# Substitutions in an antibody Fv against a bacterial phage-related protein

## The starting design

The starting design is an antibody Fv of 223 residues, modelled against a phage-related protein from bacteria.

Target sequence: MRNTRRISWIKAAQKDFRKFPSEAQDIVLDALTIAAEGAKSSLAKPFKGAGSGVFEIALPFKGDAYRTIYAVQLGEAIWVIHAFQKKSKIGIKTPRQEVELIKRRLKQLREALS

Starting design: VH: QVQLQESGPGLVKPSETLSLTCTVSGFSISYSYLHWVRQAPGKGLEWLGVIIDGEIKLYNTPFTSRLTISVDTSKNQFSLKLSSVTAADTAVYYCAREDWDDEVHWGQGTLVTVSS VL: EIVLTQSPDFQSVTPKEKVTITCRASQSVGDNLHWYQQKPDQSPKLLIKHASELASGIPSRFSGSGSGTDFTLTINSLEAEDAATYYCQQDELVFWTFGQGTKLEIK

This is the structural model for those sequences.
Amino acid sequence: MRNTRRISWIKAAQKDFRKFPSEAQDIVLDALTIAAEGAKSSLAKPFKGAGSGVFEIALPFKGDAYRTIYAVQLGEAIWVIHAFQKKSKIGIKTPRQEVELIKRRLKQLREALS
Amino acid sequence: QVQLQESGPGLVKPSETLSLTCTVSGFSISYSYLHWVRQAPGKGLEWLGVIIDGEIKLYNTPFTSRLTISVDTSKNQFSLKLSSVTAADTAVYYCAREDWDDEVHWGQGTLVTVSS
Amino acid sequence: EIVLTQSPDFQSVTPKEKVTITCRASQSVGDNLHWYQQKPDQSPKLLIKHASELASGIPSRFSGSGSGTDFTLTINSLEAEDAATYYCQQDELVFWTFGQGTKLEIK
Repeated sequence: MRNTRRISWIKAAQKDFRKFPSEAQDIVLDALTIAAEGAKSSLAKPFKGAGSGVFEIALPFKGDAYRTIYAVQLGEAIWVIHAFQKKSKIGIKTPRQEVELIKRRLKQLREALS
Repeated sequence: QVQLQESGPGLVKPSETLSLTCTVSGFSISYSYLHWVRQAPGKGLEWLGVIIDGEIKLYNTPFTSRLTISVDTSKNQFSLKLSSVTAADTAVYYCAREDWDDEVHWGQGTLVTVSS
Repeated sequence: EIVLTQSPDFQSVTPKEKVTITCRASQSVGDNLHWYQQKPDQSPKLLIKHASELASGIPSRFSGSGSGTDFTLTINSLEAEDAATYYCQQDELVFWTFGQGTKLEIK
């Protein structure tokens, strides 16, 4: 059955993801696998302001928030664009510098894959 | 042990297609980042492109209209074709592989001269 | 496009002395900057990954530092075998960019 897309990583995002606690990595990878199968994890929400097909996995874990941004429909793969930790126990707003980084990476990647 | 070896014609005529093959061992093309890089005589390193996991291809912008990277997993090979070459394409061409730990292994390089 | 500018272009130094080579990126690459050594007629060899982490098998006299846009490769107590051209390289996305190179000669 050919419903599963590959999960591809921006190199900087992969490196930052490896800094997550191993338990948090496992949960995020499960959510990304669901996305690769064409569904949406309950942890994933649309990521506003970056165009359609961009999602955020927001994982609260031991008082911190771990965020993973991925995009679907980029060259037949799911691309992990950014991963970061926010040390707020609540809430939620992605800092402006992270949003601008995500937009820049998406723009560059879309141009390369077109 | 990871090994990469470039091969192909050392001389190509202008306007023709440069074609190189990298033969690999010690790893799977289907689970690798595989790059082509070149170095003109006396010049620095220039990245050409990558194939990711044998399927996803990204090319450096100046080469997007002329460059094709492809794989043959049955032969453990990945290849480069650069069309419409000129003397400016004379260089040593390298293949390189990134592994899991962000280590990079290089082939020994092959000189391609573009001349009448 | 990210441009990496190295300084100096060329340096001639005495064995056992300390050498510093700099790399400046035109925009932030975080710590996604790497250093290569290339000896004449040889393939590039990875020295430093992620700004400061030694690559496998690299002697501890090599070290790297920096983040964002400003990076430094340091060679403590130079040896004759360190004569080479050194390149910085970034891969923040997937695309590689190389600096123009720094040629190091050892007297």

All structures and effects on binding described here are computed by structure prediction, not measured in a laboratory. Residues are numbered sequentially along each chain, not by an antibody scheme.

The Fv sits across a strongly basic surface. Heavy-chain Tyr33 lies against target Lys11, while heavy-chain Glu98 and Asp102 pair with that lysine's charge. The CDR-H2 loop reaches target Arg6 and a hydrophobic patch of Trp79, Ala112 and Leu113. On the light-chain side, CDR-L1 and CDR-L2 meet target Lys15, and CDR-L3 runs along the backbone of target Lys11 and Ala12, with side chains extending to Arg104, Arg105 and Gln108.

Each candidate is made from, and compared with, the current lead: the best design so far, beginning with this one.

## Heavy-chain Asp53Tyr

Heavy-chain Asp53Tyr scores level with the starting design, which stays the current lead. In CDR-H2, the aspartate rests against target Arg6. The tyrosine only grazes target Arg6, Ile7, Trp9 and Gln14, so its extra reach seems to bring no close fit.

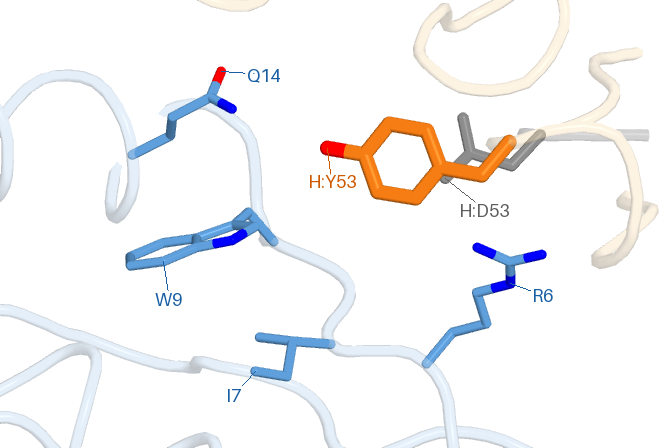
Heavy-chain Asp53Tyr, with the old side chain in gray, the new one in orange, and target Arg6, Ile7, Trp9 and Gln14 in blue. In every panel, a dashed line is a polar contact in that particular model; the description keeps to bonds found in a majority of the models.

## Light-chain Asp91Asn

With light-chain Asp91Asn, the candidate is predicted to bind far more tightly and becomes the current lead. This CDR-L3 residue makes little direct contact: aspartate brushes target Lys11 and Ala12, and asparagine brushes only Lys11.

The larger changes lie elsewhere. Heavy-chain Ile56 settles against target Ala77, heavy-chain Asp99 gains a backbone hydrogen bond to target Lys11, and the salt bridge to target Arg18 passes from heavy-chain Asp102 to Asp101. Asparagine keeps the shape of aspartate without its charge, so it may relieve repulsion among the acidic residues gathered around Lys11.

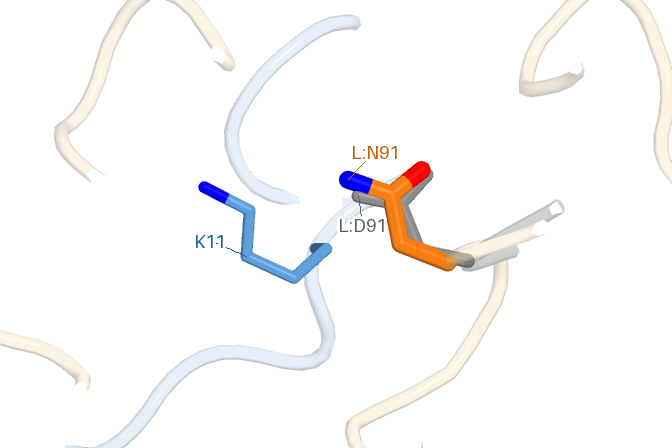
Light-chain Asp91Asn beside target Lys11.

## Light-chain Leu93Asn

Light-chain Leu93Asn scores far below the current lead and is dropped. The CDR-L3 leucine nestles against target Ile10, Arg105 and Gln108, and its backbone hydrogen-bonds to that of target Lys11. With asparagine, the Fv cannot be placed reliably, so its new contacts are unknown. A small polar amide is probably a poor partner for isoleucine and the carbon stems of arginine and glutamine.

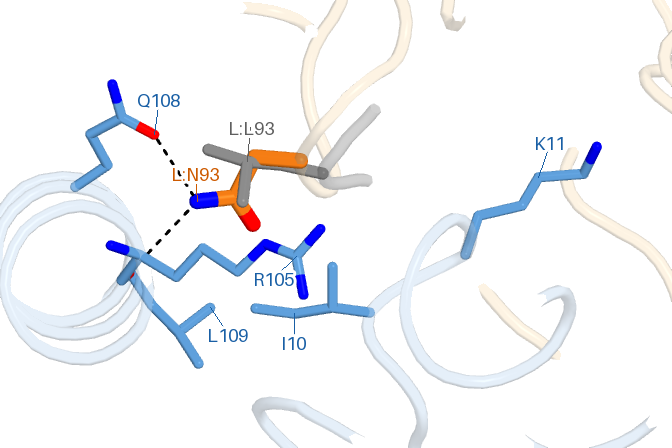
Light-chain Leu93Asn with target Ile10, Lys11, Arg105, Gln108 and Leu109.

## Light-chain Leu93Tyr

The predicted effect of light-chain Leu93Tyr is strongly negative, and leucine stays. Again there is no trustworthy model of the complex to compare with leucine's fit beside target Ile10. Since a large aromatic ring fares badly as well as a small amide, the site appears to prefer the size and shape of a branched aliphatic side chain.

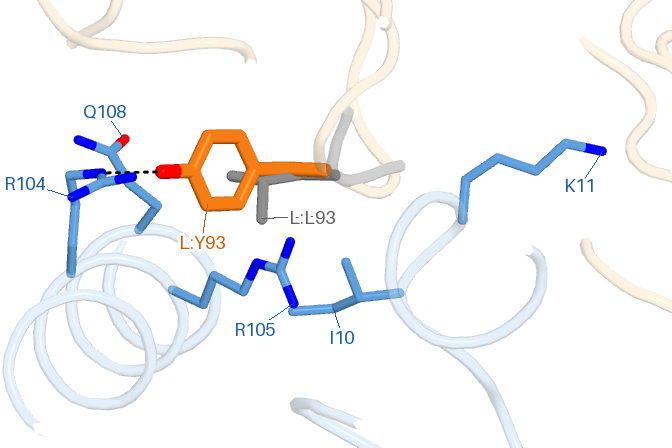
Light-chain Leu93Tyr with target Ile10, Lys11, Arg104, Arg105 and Gln108.

## Light-chain Val94Ser

The light-chain Val94Ser candidate is predicted to bind more weakly and is set aside. Valine, in CDR-L3, leans on target Trp79. Serine instead hydrogen-bonds to the backbone of target Trp9 and Lys11. Meanwhile, Lys11 loses its packing with heavy-chain Glu98 and its backbone bond with light-chain Leu93. Hydrogen bonds at an interface often just replace bonds to water, and these apparently do not repay what is lost.

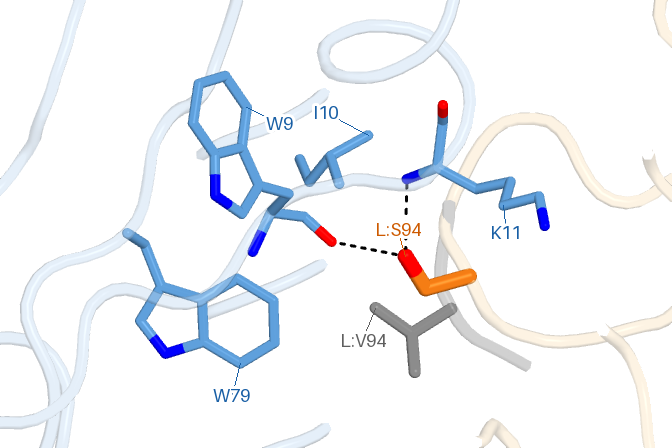
Light-chain Val94Ser among target Trp9, Ile10, Lys11 and Trp79.

## Heavy-chain Ile56Thr

Heavy-chain Ile56Thr scores below the current lead and is not kept. The CDR-H2 isoleucine covers target Ala77 and Trp79, whereas threonine reaches only Trp79. Both side chains branch at the beta carbon, but threonine is shorter and carries a hydroxyl, which likely makes it a poorer cover for this nonpolar patch.

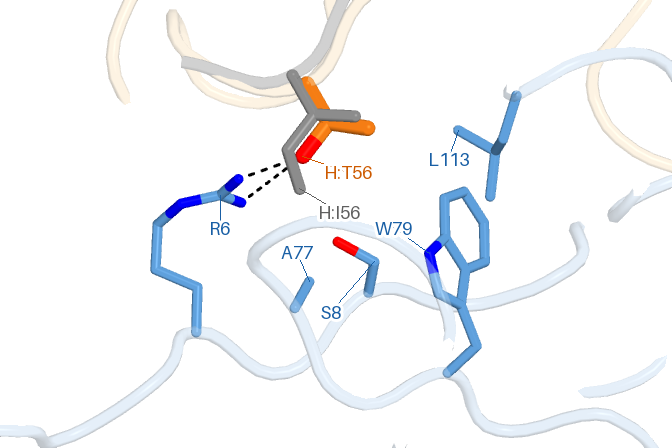
Heavy-chain Ile56Thr with target Arg6, Ser8, Ala77, Trp79 and Leu113.

## Heavy-chain Glu98Asp

Heavy-chain Glu98Asp has a positive predicted effect and joins light-chain Asp91Asn in the current lead. The CDR-H3 glutamate both lies against target Lys11 and forms a salt bridge with it. Aspartate, one methylene shorter, keeps the salt bridge.

Elsewhere, heavy-chain Trp100 comes to rest on target Trp9 and heavy-chain Ser30 gains a backbone hydrogen bond to target Arg6, although heavy-chain Ile56 leaves target Ala77. The shorter acid may preserve the charge pairing while letting its loop sit more snugly.

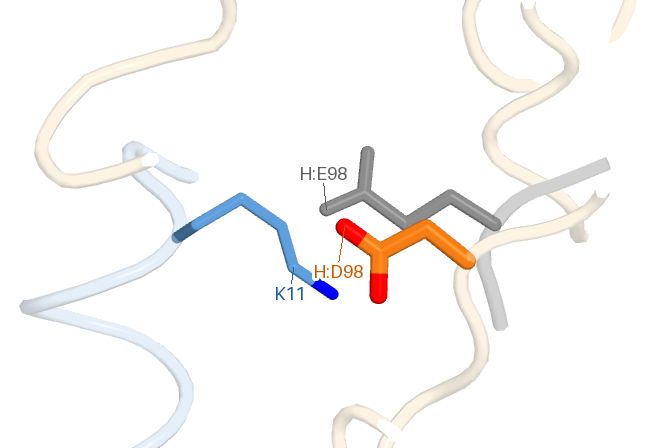
Heavy-chain Glu98Asp beside target Lys11.

## Heavy-chain Asp53Gly

Predicted binding is essentially unchanged by heavy-chain Asp53Gly, so the current lead stands. The aspartate's packing against target Arg6 gives way to a backbone hydrogen bond with the same arginine. With aspartate, tyrosine and glycine all tolerated, this side chain seems to contribute little.

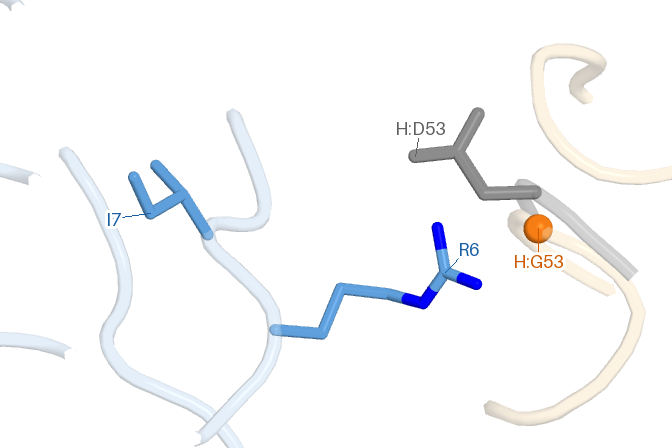
Heavy-chain Asp53Gly with target Arg6 and Ile7.

## Heavy-chain Asp102Glu

Heavy-chain Asp102Glu scores about the same as the current lead and is not carried forward. In the current lead, this CDR-H3 aspartate forms salt bridges with target Lys11 and, once again, Arg18. Glutamate gives these up and only skims target Lys15. The contacts do not explain why that costs so little, a reminder that a modelled salt bridge need not be an important one.

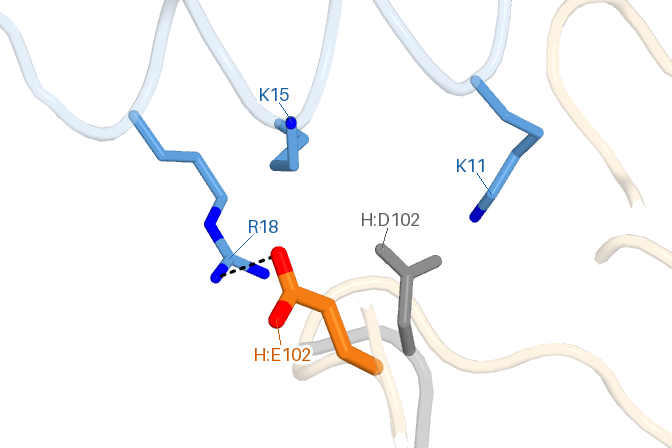
Heavy-chain Asp102Glu with target Lys11, Lys15 and Arg18.

## Heavy-chain Tyr33Asn

The candidate carrying heavy-chain Tyr33Asn is predicted to bind far more weakly and is discarded. The CDR-H1 tyrosine hydrogen-bonds to the backbone of target Trp9 and lies along Lys11. Asparagine hardly reaches Lys11 and is probably too short for either job. Heavy-chain Trp100 also loses its hold on target Trp9. New hydrogen bonds, from light-chain Ser28 to target Arg104 and from light-chain Asn32 to target Lys15, do not compensate.

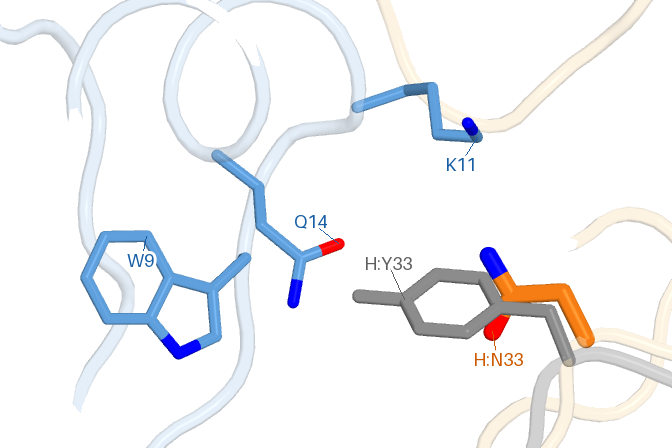
Heavy-chain Tyr33Asn with target Trp9, Lys11 and Gln14.

## Heavy-chain Tyr33Trp

Heavy-chain Tyr33Trp scores far below the current lead, so tyrosine remains. Tryptophan presses against target Trp9 and Lys11, but the hydrogen bond to the Trp9 backbone is gone. Both replacements lack that bond, suggesting that aromatic bulk is not enough and that the position depends on a ring holding a hydroxyl at just this distance.

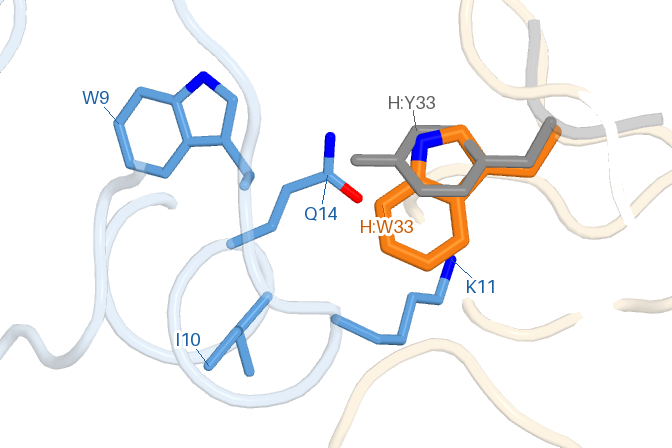
Heavy-chain Tyr33Trp with target Trp9, Ile10, Lys11 and Gln14.

## Light-chain Glu92Ile

For light-chain Glu92Ile, the predicted effect is large and negative, and the current lead is retained. The CDR-L3 glutamate forms salt bridges with target Arg104 and Arg105, while its backbone bonds to that of target Ala12. The isoleucine candidate has no dependable placement on the target. A hydrocarbon side chain cannot balance those arginines, which plausibly accounts for part of the drop.

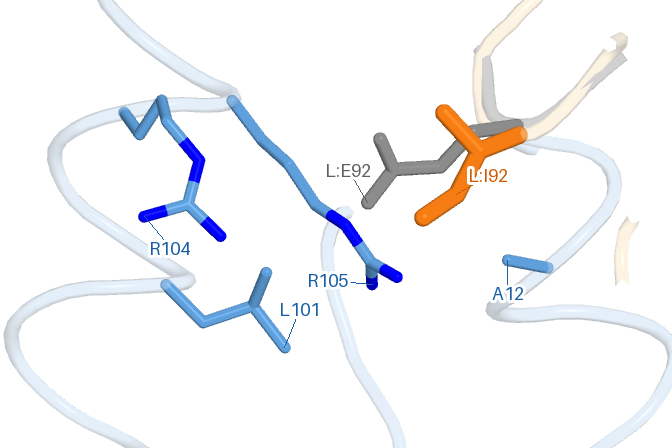
Light-chain Glu92Ile with target Ala12, Leu101, Arg104 and Arg105.

## Heavy-chain Ser30Gly

Heavy-chain Ser30Gly has a neutral predicted effect and is not adopted. The CDR-H1 serine makes a backbone hydrogen bond to target Arg6, which fades to a glancing contact with glycine. That bond therefore appears dispensable.

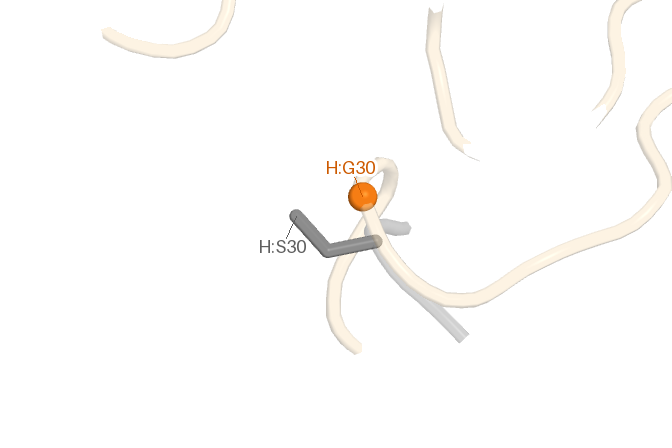
Heavy-chain Ser30Gly, with no target residue close enough to be drawn.

## Heavy-chain Trp100Phe

With heavy-chain Trp100Phe, the Fv is predicted to bind more weakly, and tryptophan is kept. This CDR-H3 tryptophan spreads over target Trp9, Gln14 and Arg18 and makes a backbone hydrogen bond to Arg18. Phenylalanine still meets Gln14 and Arg18 but loses both Trp9 and the bond. The smaller ring seems unable to span the site, and a new hydrogen bond from light-chain Asn32 to target Lys15 does not make up the difference.

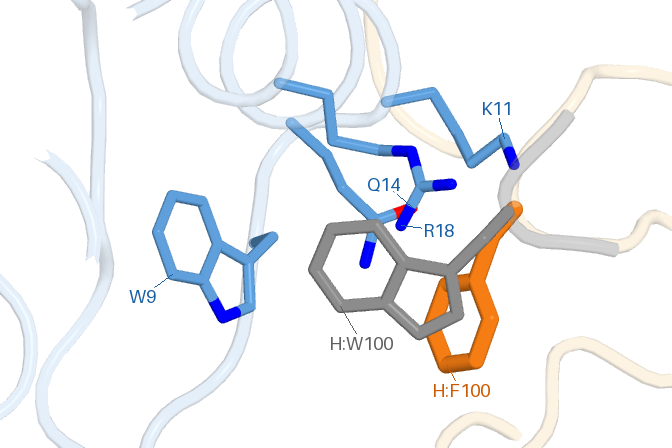
Heavy-chain Trp100Phe with target Trp9, Lys11, Gln14 and Arg18.

## Heavy-chain Asp101Tyr

Heavy-chain Asp101Tyr scores above the current lead and is carried forward. The aspartate's salt bridge with target Arg18 is replaced by tyrosine lying against that arginine, and light-chain Asn91 now fits against target Lys11. Aromatic rings pair well with arginine's flat, charged group. In a CDR-H3 already rich in aspartates, added contact surface may be worth more than another negative charge.

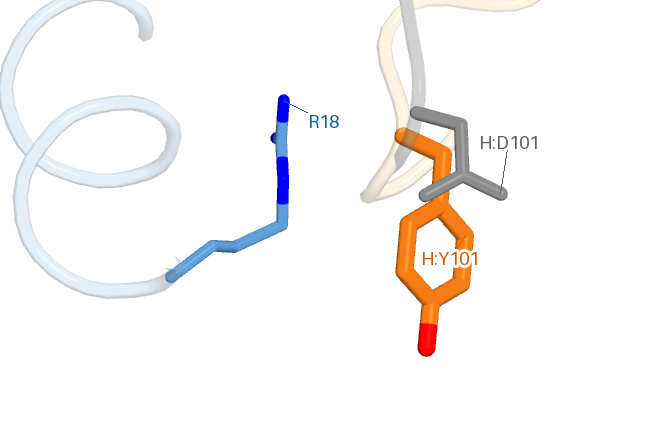
Heavy-chain Asp101Tyr beside target Arg18.

## Light-chain Glu92Val

The predicted effect of light-chain Glu92Val is negative, so glutamate stays. In the current lead, this position's backbone bonds to the backbone of target Lys11 and Ala12. Valine preserves that pairing but forfeits the salt bridges to target Arg104 and Arg105, and light-chain Asn91 loses its packing on Lys11.

Valine and isoleucine both remove the charge, which points to the acid as the useful feature. The contacts do not explain why valine's setback is milder, and the two candidates come from different leads.

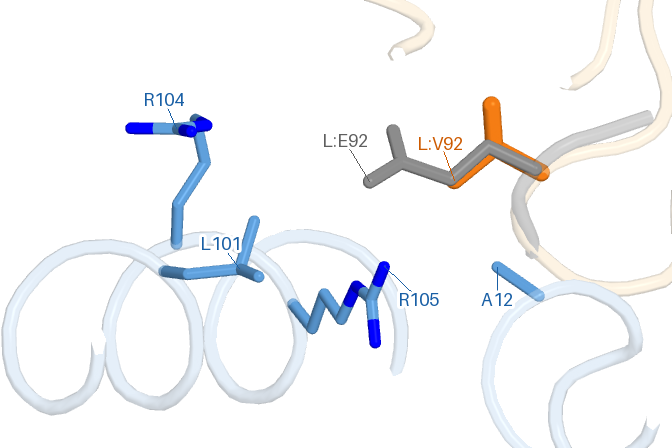
Light-chain Glu92Val with target Ala12, Leu101, Arg104 and Arg105.

## Light-chain Ser28Asp

Light-chain Ser28Asp scores on a par with the current lead and is left out. Serine and aspartate alike make only faint contact with target Arg104 from CDR-L1, and heavy-chain Ile52 gains contact with target Trp79 to no evident benefit. The added charge is probably too loosely placed to pair with the arginine.

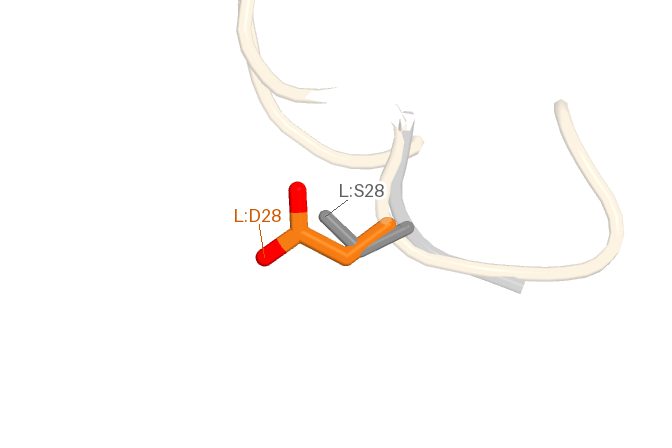
Light-chain Ser28Asp, with no target residue near enough to be shown.

## The final design: heavy-chain Glu98Asp/Asp101Tyr with light-chain Asp91Asn

The best design of the series combines these three substitutions. It scores far above the starting design, and its interface is predicted with confidence.

Final design: VH: QVQLQESGPGLVKPSETLSLTCTVSGFSISYSYLHWVRQAPGKGLEWLGVIIDGEIKLYNTPFTSRLTISVDTSKNQFSLKLSSVTAADTAVYYCARDDWYDEVHWGQGTLVTVSS VL: EIVLTQSPDFQSVTPKEKVTITCRASQSVGDNLHWYQQKPDQSPKLLIKHASELASGIPSRFSGSGSGTDFTLTINSLEAEDAATYYCQQNELVFWTFGQGTKLEIK

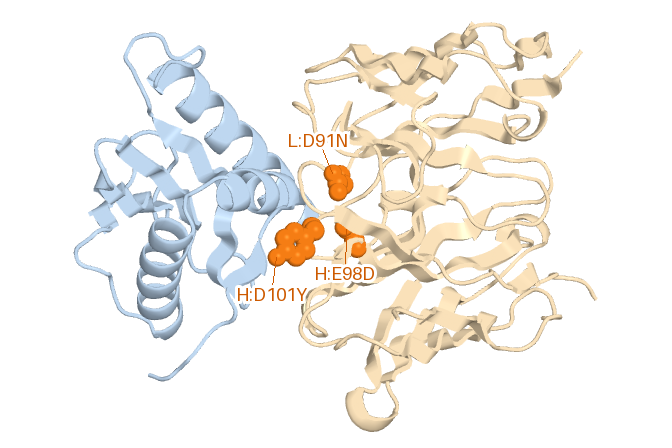
The whole final complex, with the target in pale blue, the Fv in pale orange, and the side chains of heavy-chain Glu98Asp/Asp101Tyr and light-chain Asp91Asn as orange spheres.

## What this target wants from a binder

The predictions favor an interface built around target Lys11 and the neighboring backbone. Heavy-chain 33 calls for tyrosine, which lines the lysine and bonds to the backbone of target Trp9, and heavy-chain 98 does better with aspartate than glutamate. Nearby, large aromatics are preferred: heavy-chain Trp100 spans target Trp9, Gln14, Phe17 and Arg18, and heavy-chain Tyr101 adds cover for Arg18.

Branched hydrophobic side chains are favored at light-chain Leu93, against target Ile10, Arg105 and Gln108, and at light-chain Val94 and heavy-chain Ile56, against target Trp79.

Although the surface is basic, the predictions reward negative charge only in particular places. Light-chain Glu92 is worth keeping opposite target Arg104 and Arg105, yet asparagine at light-chain 91 and tyrosine at heavy-chain 101 both score above aspartate. Heavy-chain 30, 53 and 102 and light-chain 28 are indifferent to the substitutions tried.

For tighter predicted binding, avoid polar replacements at the hydrophobic contacts, a bulky ring at light-chain 93, a smaller ring at heavy-chain 100, and the loss of either heavy-chain Tyr33 or the charge at light-chain 92.